# A nanobody against a Thermofilum thioredoxin domain

The target was a thioredoxin domain-containing protein from Thermofilum, or possibly one domain of it.

Target sequence: MRGTERLEEGLSQNGVYVYGAGRWVLSEKIPLDADGFYVVYFSNTMCGACRKFNETWFKLTKELSGATFVVVLCDWFARSCRSETAKRLFEIFDVHVSPTLVFLVRENGKITRMYKHEGTITAEGFLAVFDAFKRALGEK

Starting nanobody, numbered sequentially along the chain: EVQLQASGGGLVQAGGSLRLSCAASRSLSRFVQLGWYRQAPGKQRELVASIILGVILSYPDSVKGRFAISRDNAENTVYLQMNSLKPEDTAVYYCNTLTASLTEFWGQGTQVTVSS

Predicted complex (target, then binder):
């Protein structure tokens, strides 16, 4: 087995990544510029818990639809981050625990719903929050 | 606790311009959203400009192209530049900030009156 199979998601460079068309694409800008449902995963390259959670994250985001999936990757939070965009997001969301997930909804040009989960989460826990956000959107 | 102080309102002729200012008592860099709202008599308060995550600007169609939100982080101040003003822009204008914990802070209103 090649080491690249364990790294095929390709997320080692600090930055902001968006999932689309079966792959993670580095974004030069913050990818929340439209109304919609977003799930943002804050991760650090030096974080052991993040490495364990990555398997769950990448599996679920390949299978789920109805949200824009974003990864914000630094080496170690905002204080050790080689991407200005990622650093800004860590600061704005006040992220001091990794992994951290932010579920958020933008409607009519404003953030209307948000939930921040600090630490790892099981696939079942992730899906419970995800489905609750989707149900809330469907009820509109 | 965050204090927001809005100013710059007044009476202006249709077609004129005004610039509103909102001074914050703490750094703007920690808010997920900065915004300007307005409320006309008998109407609900409506968002007229926002900055999301420090860089994403949003405007409803009613003011797009005429209003511009901006900020000065060194002065902890949010601005609303209002151009080509119309009588229907008459309202009390409020600035607002939102934290990552969904806590909102509101400024005092400043009256804008646009005469025909």

All structures and outcomes described here were computed, and none came from a binding measurement.

## The CDRs along the target's helix, strands and loops

Step 1 made the substitution A100L in CDR3, and predicted binding stayed about the same. The alanine had rested against F93, in a helix of the target. Leucine kept that contact and reached target M114 as well, while binder L47 picked up target G109 and binder S58 formed a hydrogen bond to target R106. However, binder V32 came away from target I92 and F93. The gains and losses may have cancelled, and the starting design remained the parent.

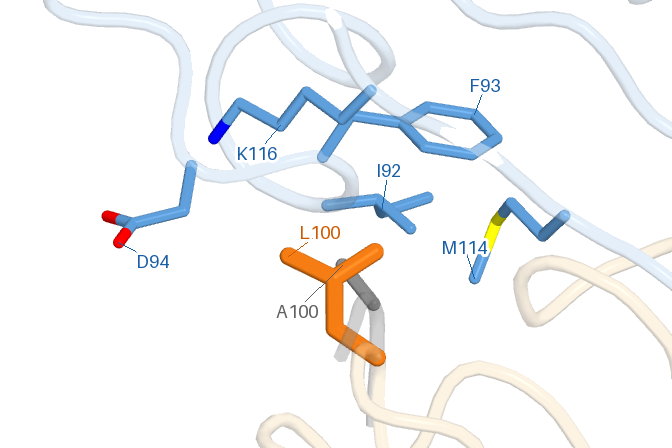
A100L near target I92, F93, D94 and M114, with the old side chain in gray, the new one in orange and target residues in blue. Only one of the repeated predictions is pictured each time, with dashes for its possible hydrogen bonds; the text goes by what most predictions agree on, which may be fewer bonds.

Step 2 combined R30F in CDR1 with I52Y and L53I in CDR2, and gave a far poorer predicted binder. In the parent, R30 formed a salt bridge with target D94, I52 lay against the target's strand residues R106, K110 and I111, and L53 touched a hydrophobic group of target residues, I30, L32, I92 and F93. The variant could not be placed reliably on the target. Lost charge, added bulk or altered branching could each have contributed, but this step could not separate them. None of the three was kept.

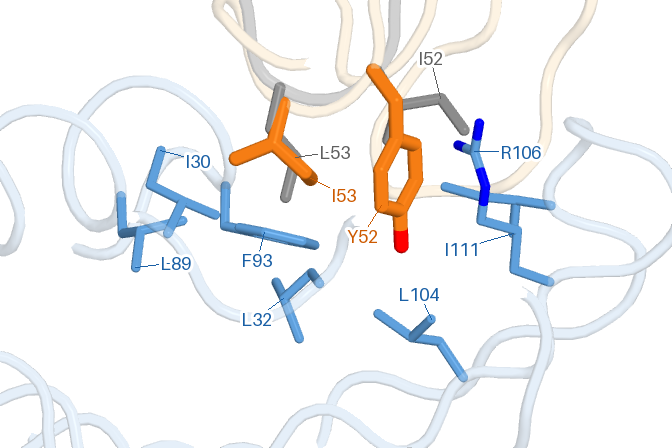
L53I and I52Y, shown with target I30, L32, F93, R106 and I111.

In step 3, I56V in CDR2 was predicted to impair binding. Isoleucine had covered I30, L32 and D33 in a target loop. Valine, one carbon smaller, held the latter two but no longer reached I30. New contacts from binder L47 to target G109 and from binder S58 to target R106 apparently did not make up for the lost hydrophobic packing, so isoleucine stayed.

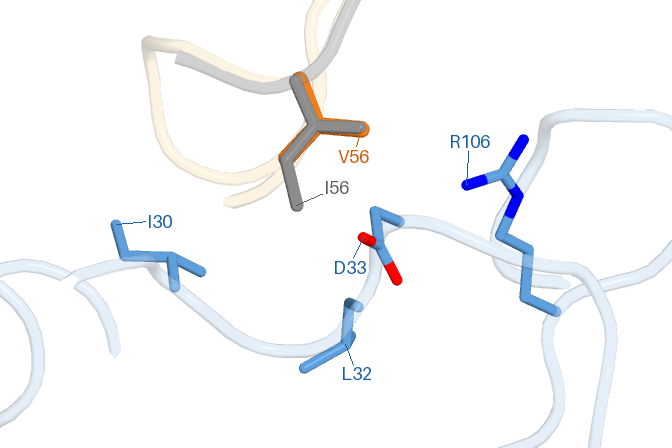
I56V beside target I30, L32, D33 and R106.

Step 4 introduced V32Y in CDR1, and the modelled interaction became much weaker. The valine had sat among target I92, F93 and I111, spanning helix and strand. With tyrosine there was no dependable bound arrangement to inspect. A plausible reading was that this hydrophobic spot had no room for a large ring with a polar tip. The parent was unchanged.

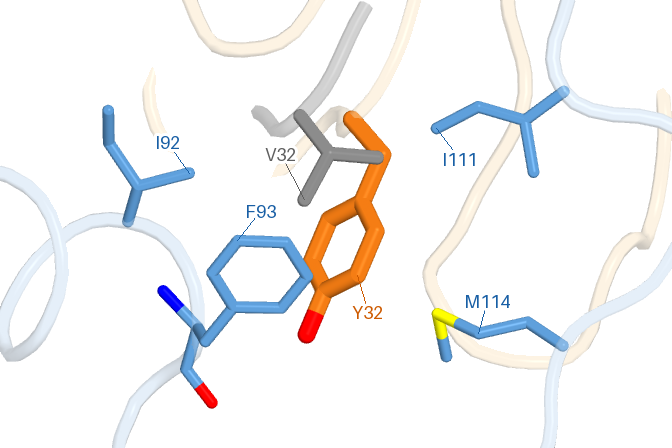
V32Y among target I92, F93, I111 and M114.

Step 5, R30G in CDR1, was expected to give a weaker binder. The salt bridge to target D94 went with the arginine, and glycine made no persistent contact in its place. Losing the charge pair was the simplest explanation, although glycine might also have loosened the loop. Arginine was retained.

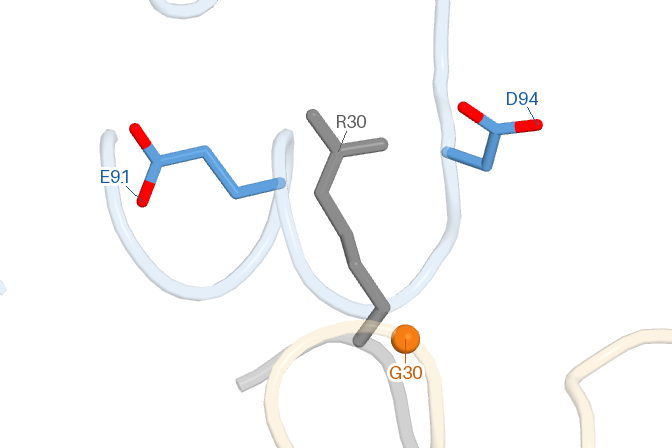
R30G with target E91 and D94.

With Q33W in CDR1, step 6 produced a design that was, by the model, much less likely to bind. Glutamine had leaned on target K110 and hydrogen-bonded to the backbone of target I111. An amide suits an exposed strand backbone because it can both donate and accept hydrogen bonds. The tryptophan variant had no well-defined position on the target, perhaps because its rigid ring could not reproduce that geometry, and it was dropped.

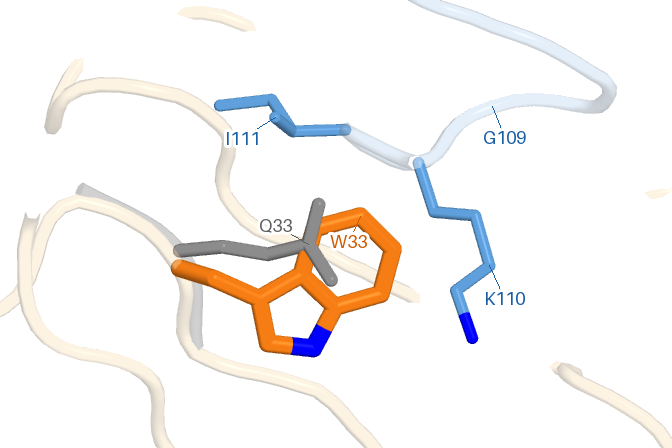
Q33W laid onto the parent's pose, next to target G109, K110 and I111.

## CDR2 between the target's I30 loop and I111 strand

Step 7 made I56P, which was predicted to impair binding severely. The parent's isoleucine lay along target I30, L32 and D33, whereas the variant yielded no trustworthy complex. Proline has less reach, lacks a backbone NH and restricts the chain's conformation, so it may have disturbed the shape of CDR2 as well as the packing. It was not carried forward.

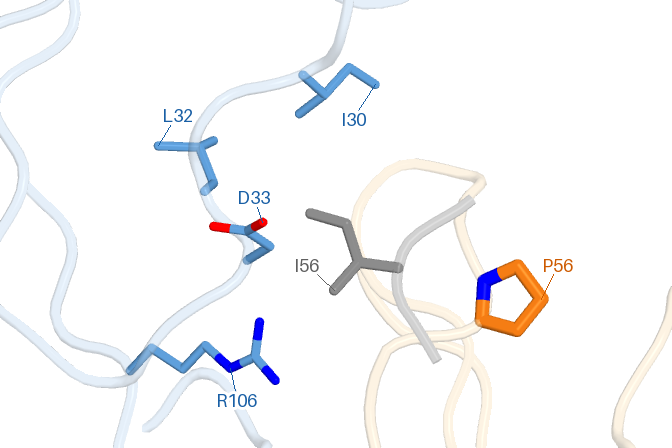
I56P alongside target I30, L32, D33 and R106.

In step 8, I52S gave a poorer predicted binder. Isoleucine had packed against target R106, K110 and I111, and with serine the placement of the nanobody became uncertain. Arginine and lysine carry their charges on long aliphatic stems, so this surface offered more hydrophobic contact than its sequence suggested. Serine was probably too small and polar to use it. The parent stood.

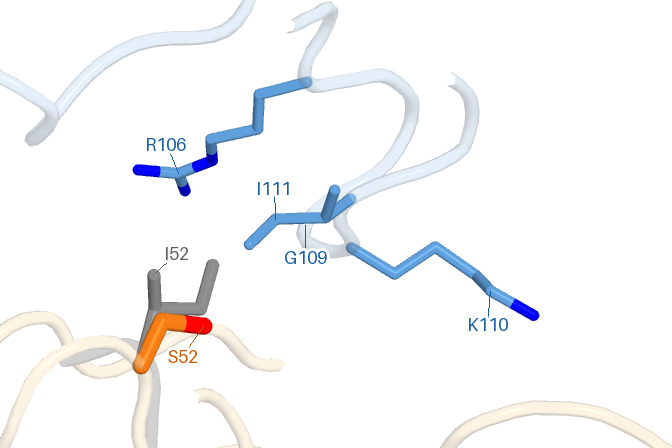
I52S superposed on the parent's pose, with target R106, G109, K110 and I111.

The modelled interaction weakened with L53M in step 9. Methionine kept all of leucine's target partners, I30, L32, I92 and F93, and added L89, so the contacts did not explain the result. One possibility was that the flexible chain cost more to order, or filled the site less snugly than branched leucine. Leucine stayed.

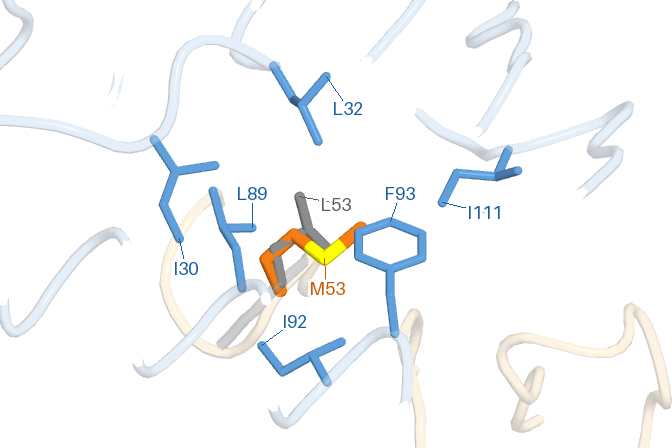
L53M amid target I30, L32, L89, I92 and F93.

## The target's helix and neighbouring strands

Step 10, A100S in CDR3, was predicted to improve binding. Serine preserved alanine's packing against target F93 and added a hydrogen bond to that residue's backbone. Backbone groups near the end of a helix often lack partners, and a small hydroxyl-bearing side chain can supply one without crowding its neighbours. Since the extra hydrophobic reach of leucine had made no net difference here, the hydrogen bond was the likely source of the gain. This variant became the parent.

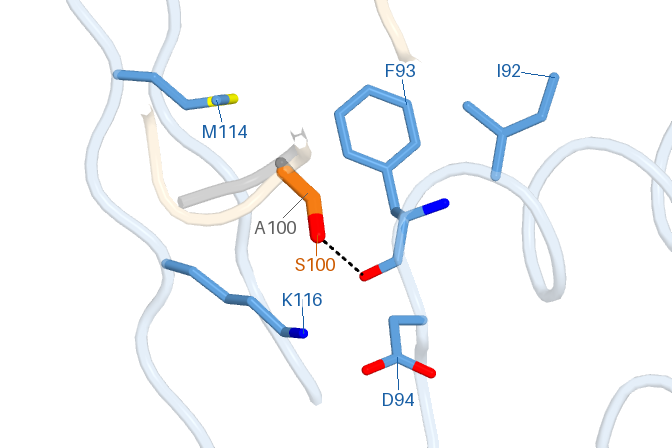
A100S near target I92, F93, D94 and M114.

Step 11 brought together S29R and Q33E in CDR1 and S58H in CDR2, and the result was expected to be a weaker binder. Binder S29 had only grazed target I92. Arginine formed a salt bridge with target E91, but also came close to the like charge of target R88. Glutamate at 33 kept the hydrogen bond to the target I111 backbone while losing glutamine's packing on K110. Histidine at 58 added target N108 to serine's contact with G109, and binder I52 exchanged target K110 for G109. Charge repulsion or the reduced packing on K110 could have outweighed the gains, but no single substitution could be blamed. The set was discarded.

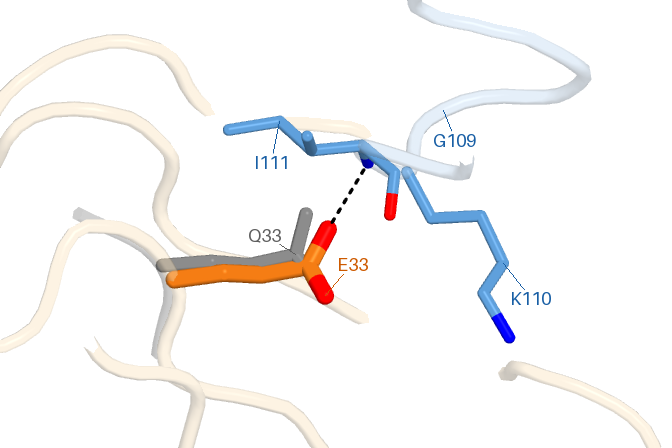
Q33E beside target G109, K110 and I111.

In step 12, I52L in CDR2 made a better predicted binder. Isoleucine had touched target R106, K110 and I111, while leucine touched only R106, so the contacts gave no evident reason for the improvement. Moving the branch one carbon away from the backbone may have eased the local fit. Together with the serine result, this suggested that the position needed an aliphatic side chain of a particular shape. The new parent carried I52L and A100S.

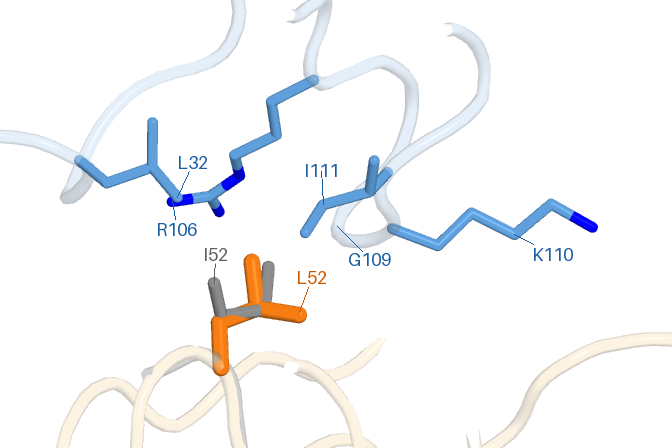
I52L with target L32, R106, G109, K110 and I111.

Step 13 made V32L in CDR1, leaving the design far less likely to bind, by the model. Like valine, leucine contacted target I92 and F93, but it traded I111 for M114. Elsewhere, binder L52 gained target I111, binder L53 gained target L89, and binder E104 formed a salt bridge with target K110. Binder S100, however, lost its hydrogen bond to the target F93 backbone. The larger side chain seemed to have shifted how the nanobody sat. Tyrosine had also fared very badly here, consistent with a tight size limit, and valine was kept.

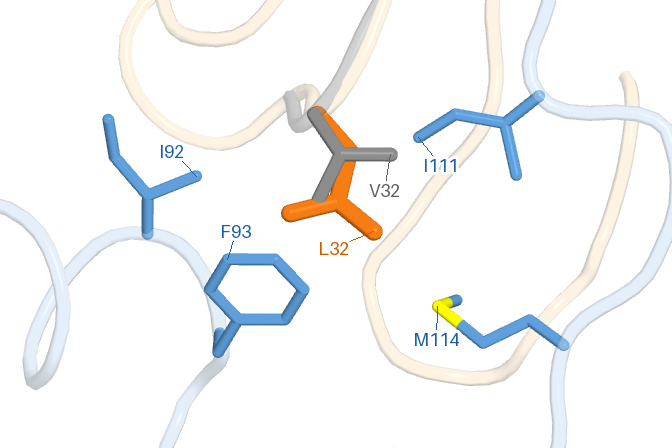
V32L among target I92, F93, I111 and M114.

## The target's loops around L32 and N108

Step 14, I56Y in CDR2, weakened the modelled interaction. Tyrosine packed against target I30, L32 and D33, as isoleucine had, and also hydrogen-bonded to their backbone. Binder L52 gained contact with target I111, but binder S50 lost its hydrogen bond to the backbone of target G109. Accommodating the ring at one target loop may have pulled CDR2 out of position at the other. The parent kept its isoleucine.

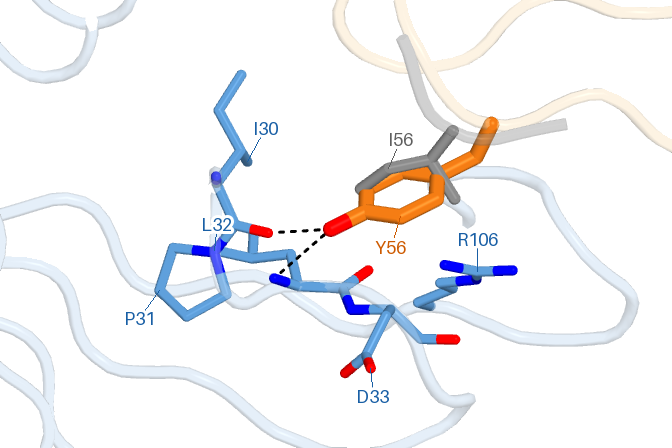
I56Y along target I30, P31, L32 and D33.

Step 15 combined S29R in CDR1, S58W in CDR2 and L102M in CDR3, and was expected to give a stronger binder. Serine 29 had brushed target I92, and the arginine made only glancing contact with target E91 and I92. Tryptophan covered target N108 and G109, where serine had met G109 alone. Methionine lay against target M114, just as leucine had. A broad ring can pack well over the exposed backbone of a glycine-containing loop, which made the tryptophan a plausible contributor. It was never tested alone, though, and histidine had reached the same residues in the weaker combination of step 11. All three substitutions were carried forward.

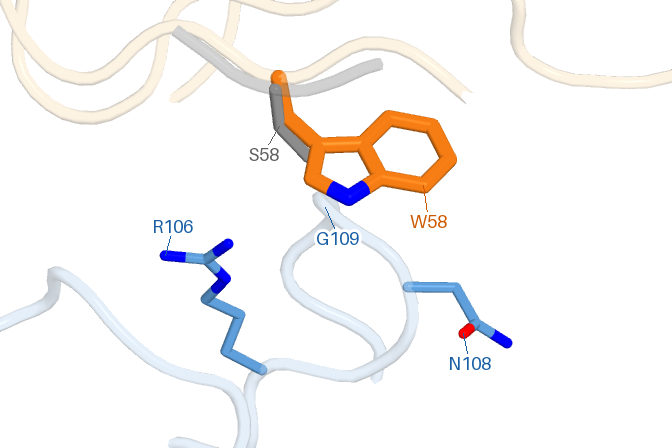
S58W next to target R106, N108 and G109.

## The whole interface

The best design came from step 15 and carried S29R, I52L, S58W, A100S and L102M. It was a far better predicted binder than the starting nanobody, and its interface was modelled with confidence.

Final sequence: EVQLQASGGGLVQAGGSLRLSCAASRSLRRFVQLGWYRQAPGKQRELVASILLGVILWYPDSVKGRFAISRDNAENTVYLQMNSLKPEDTAVYYCNTLTSSMTEFWGQGTQVTVSS

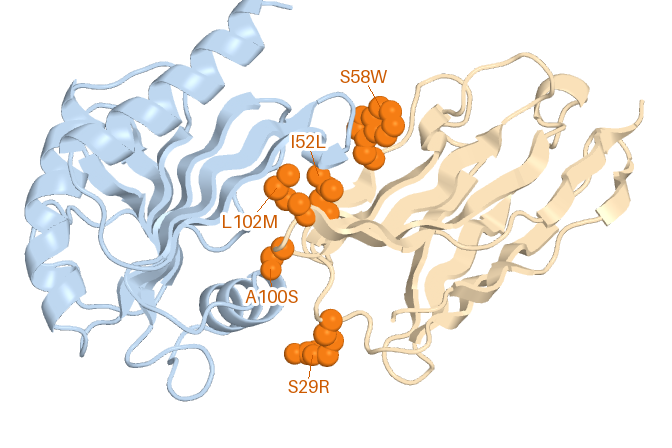
The final complex, with the target in pale blue, the binder in pale orange and the side chains that differ from the start as orange spheres.

The predictions favored closely fitted aliphatic side chains at the centre of the interface. Binder V32 sat against target I92, F93 and I111, binder L53 against target I30, L32 and F93, and binder L52 against target R106. Binder V55 and I56 covered the target's I30 loop, while binder L47 and L98 met target K110 and I111, respectively.

Around that packing, the favored design used neutral polar groups to engage the target's backbone: binder Q33 to target I111, S50 to G109 and S100 to F93. Binder W58 over target N108 and G109, and M102 on target M114, were favored only as a set with R29. Arginine was preferred to glycine at binder position 30, although its salt bridge was not among the final design's contacts.

The predictions argued against enlarging binder position 32, or placing tryptophan at 33, serine at 52, methionine at 53, or valine, proline or tyrosine at 56. They also disfavored variants that gained new contacts while giving up an existing hydrogen bond to the target's backbone.